# Designing a nanobody against an ABM domain-containing protein

The target is an ABM domain-containing protein from Rhodobacterales: MTQQVAETVTFTLNAGVTPEQFITLSQASEGFVRSNPGFVFRRLSCGSDGSWTDTVIWKDMQTALEVADSFGKQDFAPALMAAIAPDSVSIRHETILWTLAPN

The starting nanobody, numbered sequentially along its chain, is: QVQLVETGGGLVQPGGSLRLSCTASGFTSGYSSWYWVRQAPGKGLEWLSGISYDGNDASYARSVKGRFTISRDNAKNTLYLQMNSLQPDDTAVYFCVKLSSPDPSDRMGFYWGQGTQVTVSS

Predicted complex (target, then binder):
């Protein structure tokens, strides 16, 4: 039985990039993420301090790592990565041990 | 202690060629992709090319496709960029960038070299 993995990416944006611009850039990745059969869930959020968090749930660790390897090579990636402050990115992969969702 | 070191930059005439190398040390992750990124004077970063962990899949920005070739030699922990048909607007600092973990923790990030200068001028 494989355990799901939470991928948490934290970052800040380069000066002059608005939240609305960044959301549009991120949404260009929807087809790539949605089409992966291991995709479970995704959310994008921003704190009041300007720190952004992109969370994705994958079916297993292998899927998460393979997607991370291929994400930067997609047509949408150069513009997306150019919007992010280059030394600000941290990516964590954590095994999900328990979840609660509404029935 | 992770380190990325670029070599092979220099001065070249228009139409010339250069081969950049980037040697990695201190990384322990099994999955890692590598990228070449450049910054021309007074401009932002331009992500030029990326290559998968096994070297089998590569991508290129439109500005360099057909002229530049990315490759990696995992036995030597080295990334290469073959640059042909160089033009003055290819003048930039070229950075090697690796998406990887420095240790066996599950935390990944983009790690940058110090850069190597490429100048294309007659």
């Amino acid at each position: 039985m494989t355990q799901q993995v939470a991928e948490t990416v934290t970052f800040t944006l380069n000066a002059g990039v608005t939240p609305e611009q960044f959301i549009t850039l991120s949404q260009a990745s929807e087809g790539f993420v949605r089409s992966n059969p291991g995709f479970v869930f995704r959310r994008l959020s921003c704190g009041s301090d300007g720190s952004w968090t992109d969370t994705v749930i994958w079916k297993d660790m292998q899927t998460a790592l393979e997607v991370a390897d291929s994400f930067g090579k997609q047509d949408f990636a150069p513009a997306l990565m150019a919007a992010i402050a280059p030394d600000s990115v941290s990516i964590r992969h954590e095994t999900i041990l328990w979840t609660l969702a509404p029935n | 202690q992770v380190q990325l070191v670029e070599t092979g930059g220099g001065l070249v005439q228009p139409g010339g060629s250069l081969r950049l190398s980037c040697t990695a040390s201190g990384f322990t992750s099994g999955y890692s992709s590598w990228y070449w990124v450049r910054q021309a004077p007074g401009k932002g970063l331009e992500w030029l090319s990326g290559i998968s962990y096994d070297g089998n899949d590569a991508s290129y920005a439109r500005s360099v496709k057909g002229r530049f070739t990315i490759s990696r030699d995992n036995a030597k922990n080295t990334l290469y960029l073959q640059m042909n048909s160089l033009q003055p607007d290819d003048t930039a600092v070229y950075f090697c960038v690796k998406l990887s973990s420095p240790d066996p923790s599950d935390r990944m990030g983009f790690y940058w070299g110090q850069g190597t200068q490429v100048t294309v001028s007659s």

Every structure and outcome here is a computed prediction, with no binding measurement behind it.

1. What does A58G do at a CDR2 position that has no stable contact with the target? The modelled interface improves, and this becomes the working design. G58 makes no stable contact either, but binder S32 gains a backbone hydrogen bond to target D69, binder S52 packs against D69, and binder Y35 bonds to the backbone of target G72. Glycine may let its neighbours settle differently.

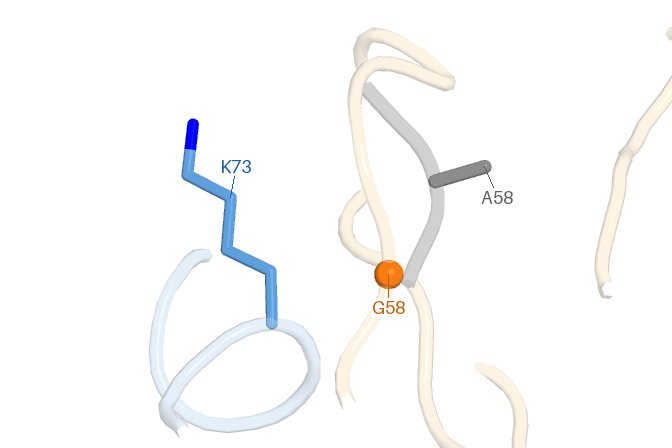
A58G is shown near target K73, with the old side chain gray, the new one orange and target residues blue. Here and below, any dashes link polar atoms that lie close in one sampled model; the text counts only contacts that most of the models share.

2. Do N56D in CDR2 and S105L in CDR3 matter, when neither old residue holds a target contact? The ranking hardly moves, so neither is kept. D56 only grazes target K73 and L105 finds no partner, which suggests that a nearby opposite charge is not enough.

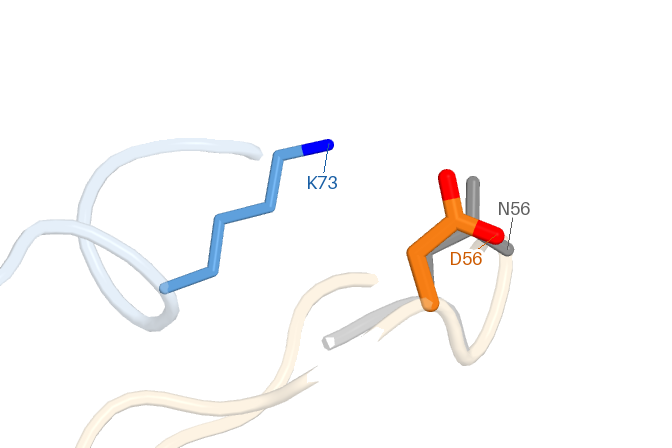
N56D is shown with target K73.

3. Binder G50 in CDR2 lightly touches target G72 and K73, so what follows from G50L? The design ranks far worse and is dropped. The model cannot place the binder with confidence; leucine probably needs more room than this spot beside the target helix offers.

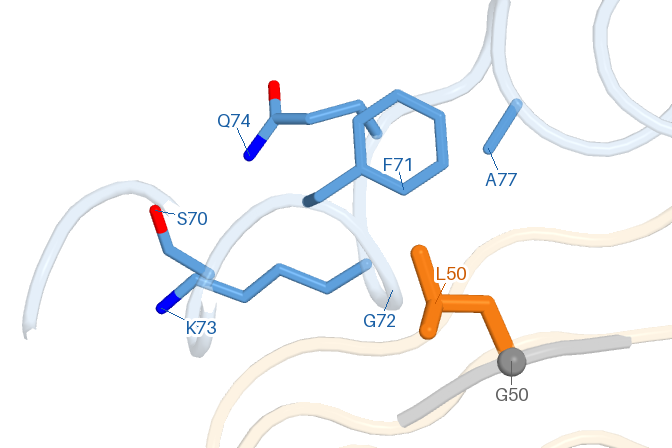
G50L is laid onto the earlier design's pose beside target S70 to Q74 and A77.

4. In CDR3, D106 has no stable contact, while R107 rests against the likewise positive target R92. What happens with D106G and R107Y? Predicted affinity is about the same, and the working design stands. Y107 packs against R92, and G106 brushes target I91, R92 and H93. Removing the like charge brings no evident gain in this pairing.

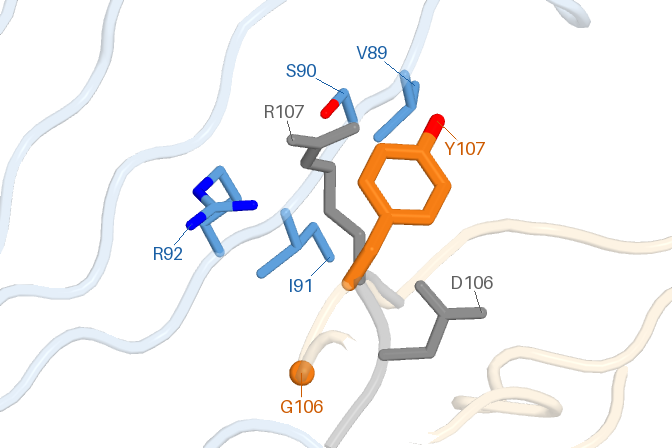
R107Y and D106G are shown with target V89, S90, I91 and R92.

5. Binder S33 packs against target D69, Y53 bonds to it through the backbone, and D106 has no partner. How do S33A, Y53S and D106G fare together? They outperform the working design in silico and are carried forward. A33 adds a backbone hydrogen bond to D69, S53 adds a side-chain one, and G106 pairs backbones with target H93. Binder S52, P102 and M108 gain contacts with target K73, L65 and I91 respectively, while binder Y35, L99 and W112 lose some. Small residues may allow closer approach to both helix and strand, though no single change can be credited.

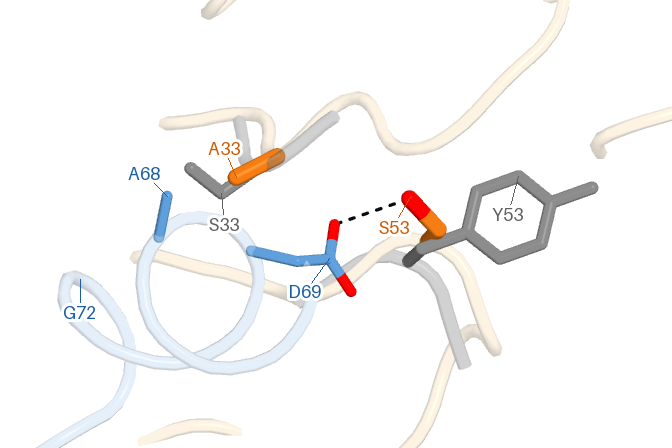
S33A and Y53S are shown with target A68, D69 and G72.

6. What about S101G with R107Y, given that S101 has no stable contact and R107 now bonds to target S90 and rests against R92? Predicted affinity increases, and both join the working design. Y107 keeps the R92 packing and G101 remains without a partner. Binder D54 gains a salt bridge to target K73, while binder A33 loses its bond to D69. Tyrosine may suit arginine's flat, charged end, and glycine may relax the loop, but their effects cannot be separated.

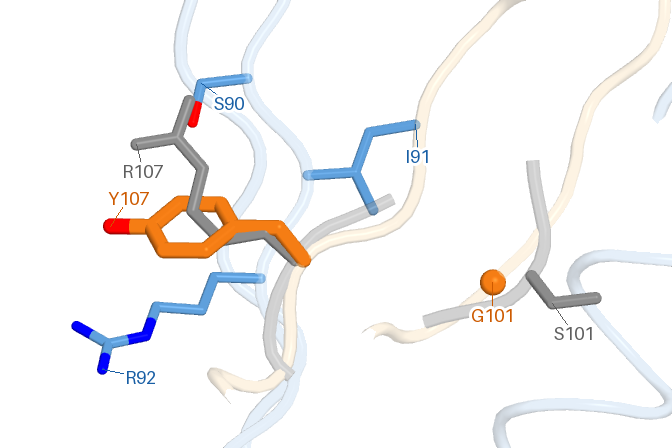
R107Y and S101G are shown with target S90, I91 and R92.

7. Binder S105 makes a backbone hydrogen bond to target R92; what does S105G do? The design ranks about level and is not adopted. G105 makes the same bond, so the serine side chain seems dispensable.

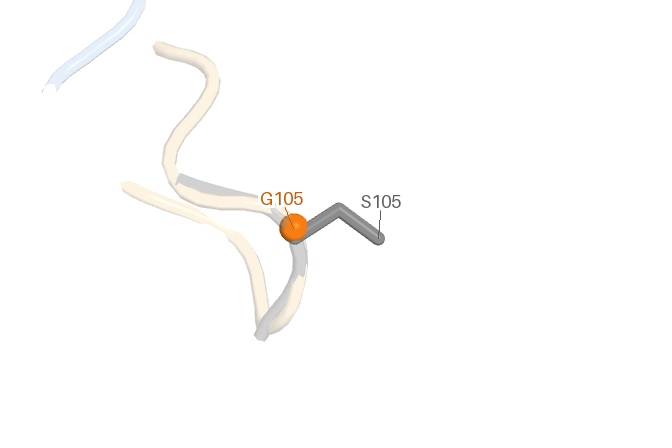
S105G is shown with no target residue close enough to draw.

8. In CDR1, S32 bonds through its backbone to target D69. How does S32P fare? The modelled interface deteriorates, so serine stays. P32 only skims D69, although binder A33 regains its bond there. Proline has no backbone amide hydrogen to donate, a likely reason for the loss.

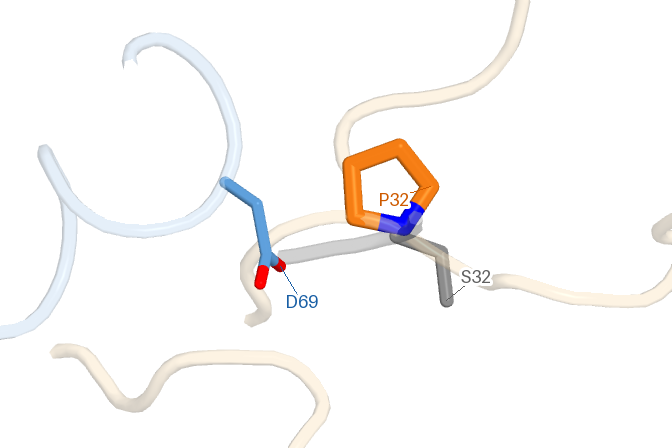
S32P is shown with target D69.

9. Binder S53 holds target D69 through both backbone and side chain, so what comes of S53I? There is no clear change in ranking, and the working design stays. I53 keeps the backbone bond and packs against D69, suggesting that the hydroxyl is replaceable.

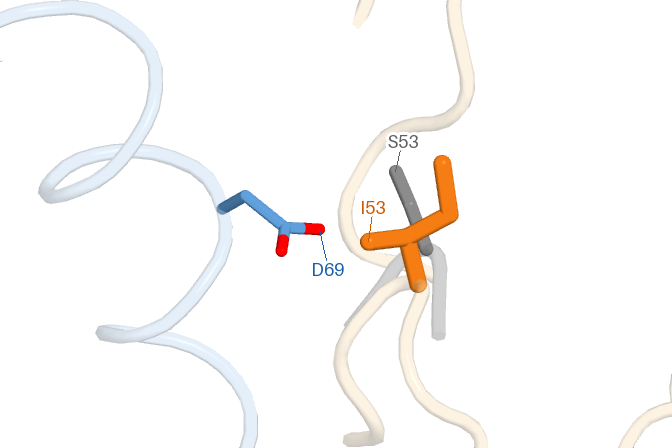
S53I is shown with target D69.

10. What does I51W do, where the CDR2 isoleucine just reaches target K73? Predicted affinity decreases sharply, and the change is discarded. W51 has no stable target contact. Binder S59 trades its bond to target G72 and packing on K73 for a backbone bond with K73 and packing on D75. The bulky ring may distort how CDR2 sits.

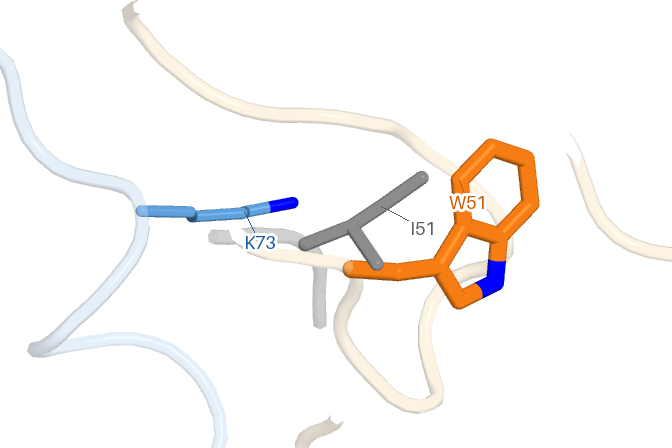
I51W is shown with target K73.

11. Binder S59 bonds to the backbone of target G72 and lies against K73, Q74 and P78. What happens with S59R? The design is much less likely to bind, by the model, and is set aside. R59 forms a salt bridge with target D75, pairs backbones with K73 and packs against Q74 and D75. However, the G72 bond disappears, as does binder D54's salt bridge to K73. The new charge pair apparently cannot repay the loss of serine's close fit.

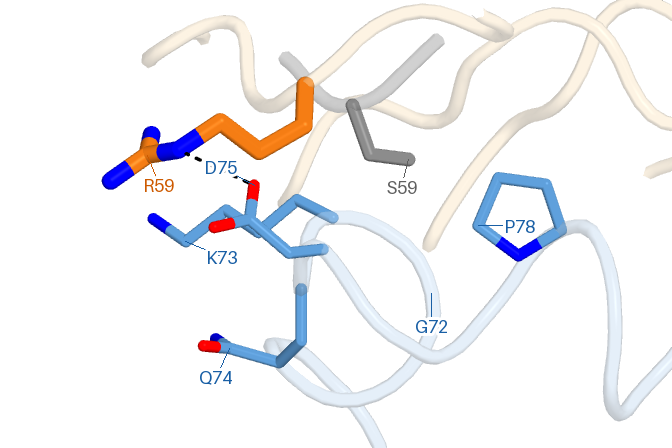
S59R is shown with target G72, K73, Q74, D75 and P78.

12. How do N56Y and Y107S fare, when N56 grazes target K73 and Y107 packs against target R92? The pair underperforms in silico and is not kept. Y56 has no stable contact, and S107 hydrogen-bonds to R92 instead of packing. Losing the ring may be the cost, but N56Y could also contribute.

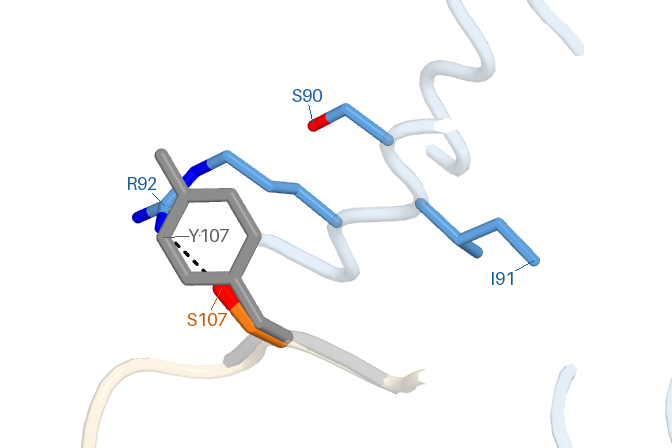
Y107S is shown with target S90, I91 and R92.

13. Binder Y35 lies against target G72 and M81, while binder S53 and S105 bond to target D69 and R92 respectively. What follows from Y35Q, S53D and S105D? The design ranks far worse, and all three are dropped. No reliable pose emerges. Lost aromatic packing and repulsion between D53 and target D69 are both plausible, but neither is isolated.

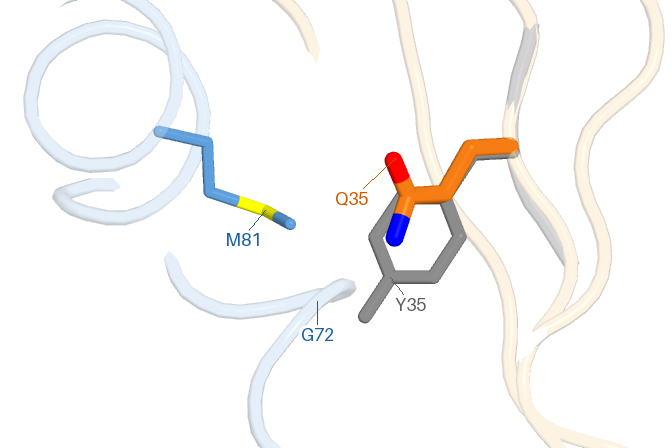
Y35Q is laid onto the earlier design's pose beside target G72 and M81.

14. Does N56G matter, given the asparagine's faint contact with target K73? Predicted affinity holds roughly steady, and the working design is unchanged. G56 has no stable contact, so this side chain probably contributes little.

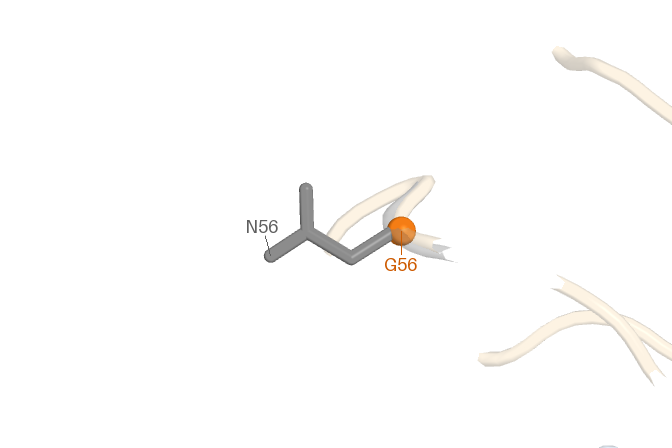
N56G is shown with no target residue near enough to draw.

15. What does S32N do at the position whose backbone bonds to target D69? The design ranks much the same, and serine is retained. N32 preserves the bond; binder A33 regains its own, and binder D54 loses its salt bridge. Together with S32P, this suggests that the backbone amide matters more than the side chain.

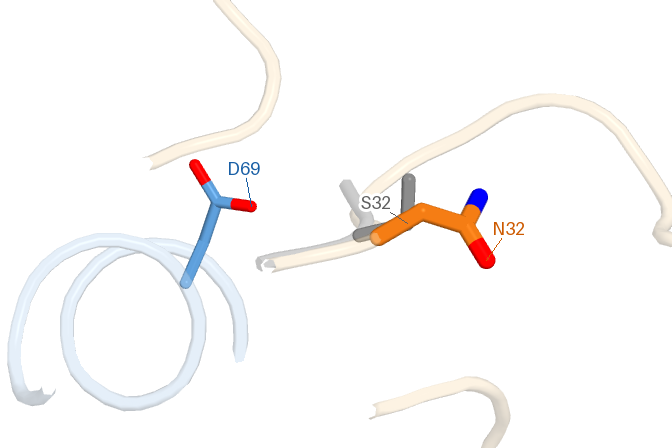
S32N is shown with target D69.

16. How does the polar change G50N fare, where glycine lightly touches target G72 and K73? The modelled interface deteriorates greatly, so glycine stays. N50 just reaches G72. Binder Y31, S32 and A33 lose contacts with target E66 and D69, although Y31 gains target A68 and binder W112 gains target D87. As with leucine, added bulk probably disturbs the fit against the helix.

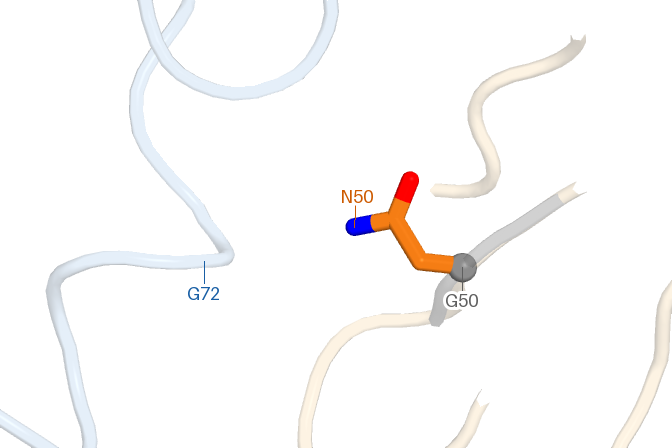
G50N is shown near target G72, with the old binder laid onto the new pose.

17. In CDR3, L99 packs against target A68; what comes of L99V? The design is less likely to bind, by the model, and is not kept. V99 has no stable contact, binder M108 also loses A68, and binder S52 loses its bond to target K73. Valine seems too short to fill this hydrophobic space.

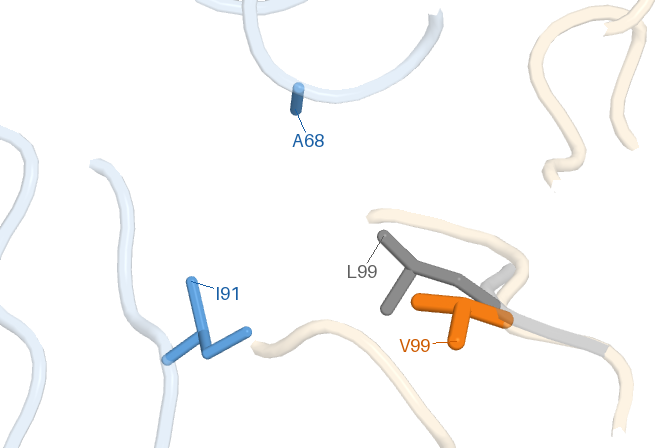
L99V is shown with target A68 and I91.

18. Binder M108 packs against target A68, I91 and H93 and pairs backbones with I91. What does M108T do? Predicted affinity decreases greatly, and methionine stays. T108 keeps the I91 contacts and hydrogen-bonds to H93, but no longer packs against A68 or H93. Methionine's length probably lets it span helix and strand in a way threonine cannot.

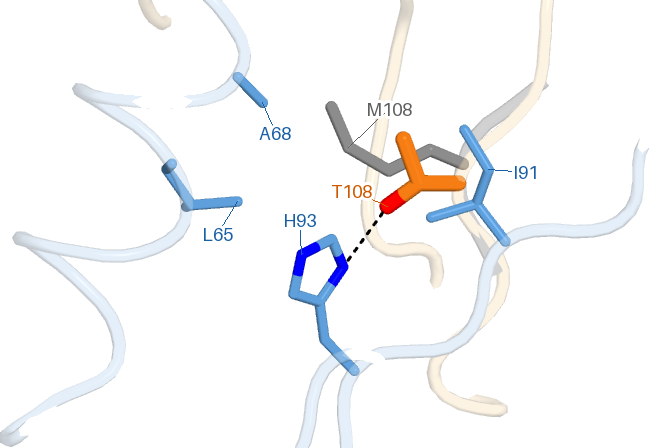
M108T is shown with target L65, A68, I91 and H93.

The best overall is design 6, which carries S33A, Y53S, A58G, S101G, D106G and R107Y. It ranks far better than the start, and its interface is predicted with confidence.

Its sequence is: QVQLVETGGGLVQPGGSLRLSCTASGFTSGYSAWYWVRQAPGKGLEWLSGISSDGNDGSYARSVKGRFTISRDNAKNTLYLQMNSLQPDDTAVYFCVKLSGPDPSGYMGFYWGQGTQVTVSS

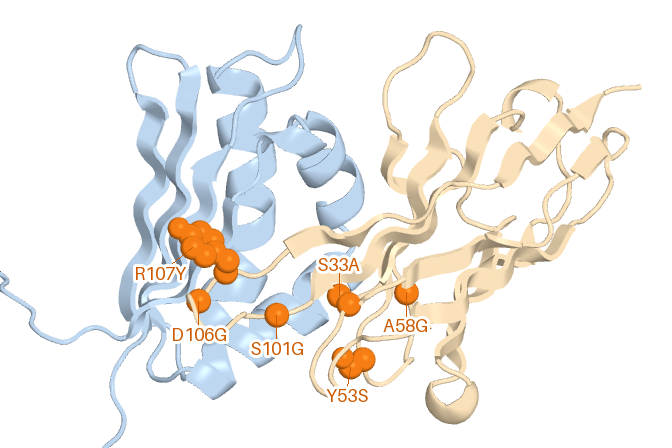
The final complex is shown with the target pale blue, the binder pale orange and the side chains that differ from the start as orange spheres.

The predictions favor a binder that holds both the target's helix around D69 and its strand from I91 to H93. At the helix, binder positions 32 and 53 offer backbone hydrogen bonds to D69 and tolerate some side-chain variety. Binder Y31 covers target L65, E66 and D69, while polar S52 and acidic D54 of the binder meet target K73. Small residues are favored nearby, especially glycine at binder positions 50 and 58 and serine at 59.

At the strand, the model favors backbone pairing through binder G106 and M108, and possibly an aromatic ring at 107 against target R92. Long hydrophobic side chains at binder 99 and 108 reach target A68. Binder Y35, W47 and F110 surround target M81, and binder L45 meets target P86, though none of these is changed alone.

The predictions argue against proline at binder position 32, added bulk at 50, 51 or 59, and shorter side chains at 99 or 108, even when the change brings a new salt bridge or hydrogen bond.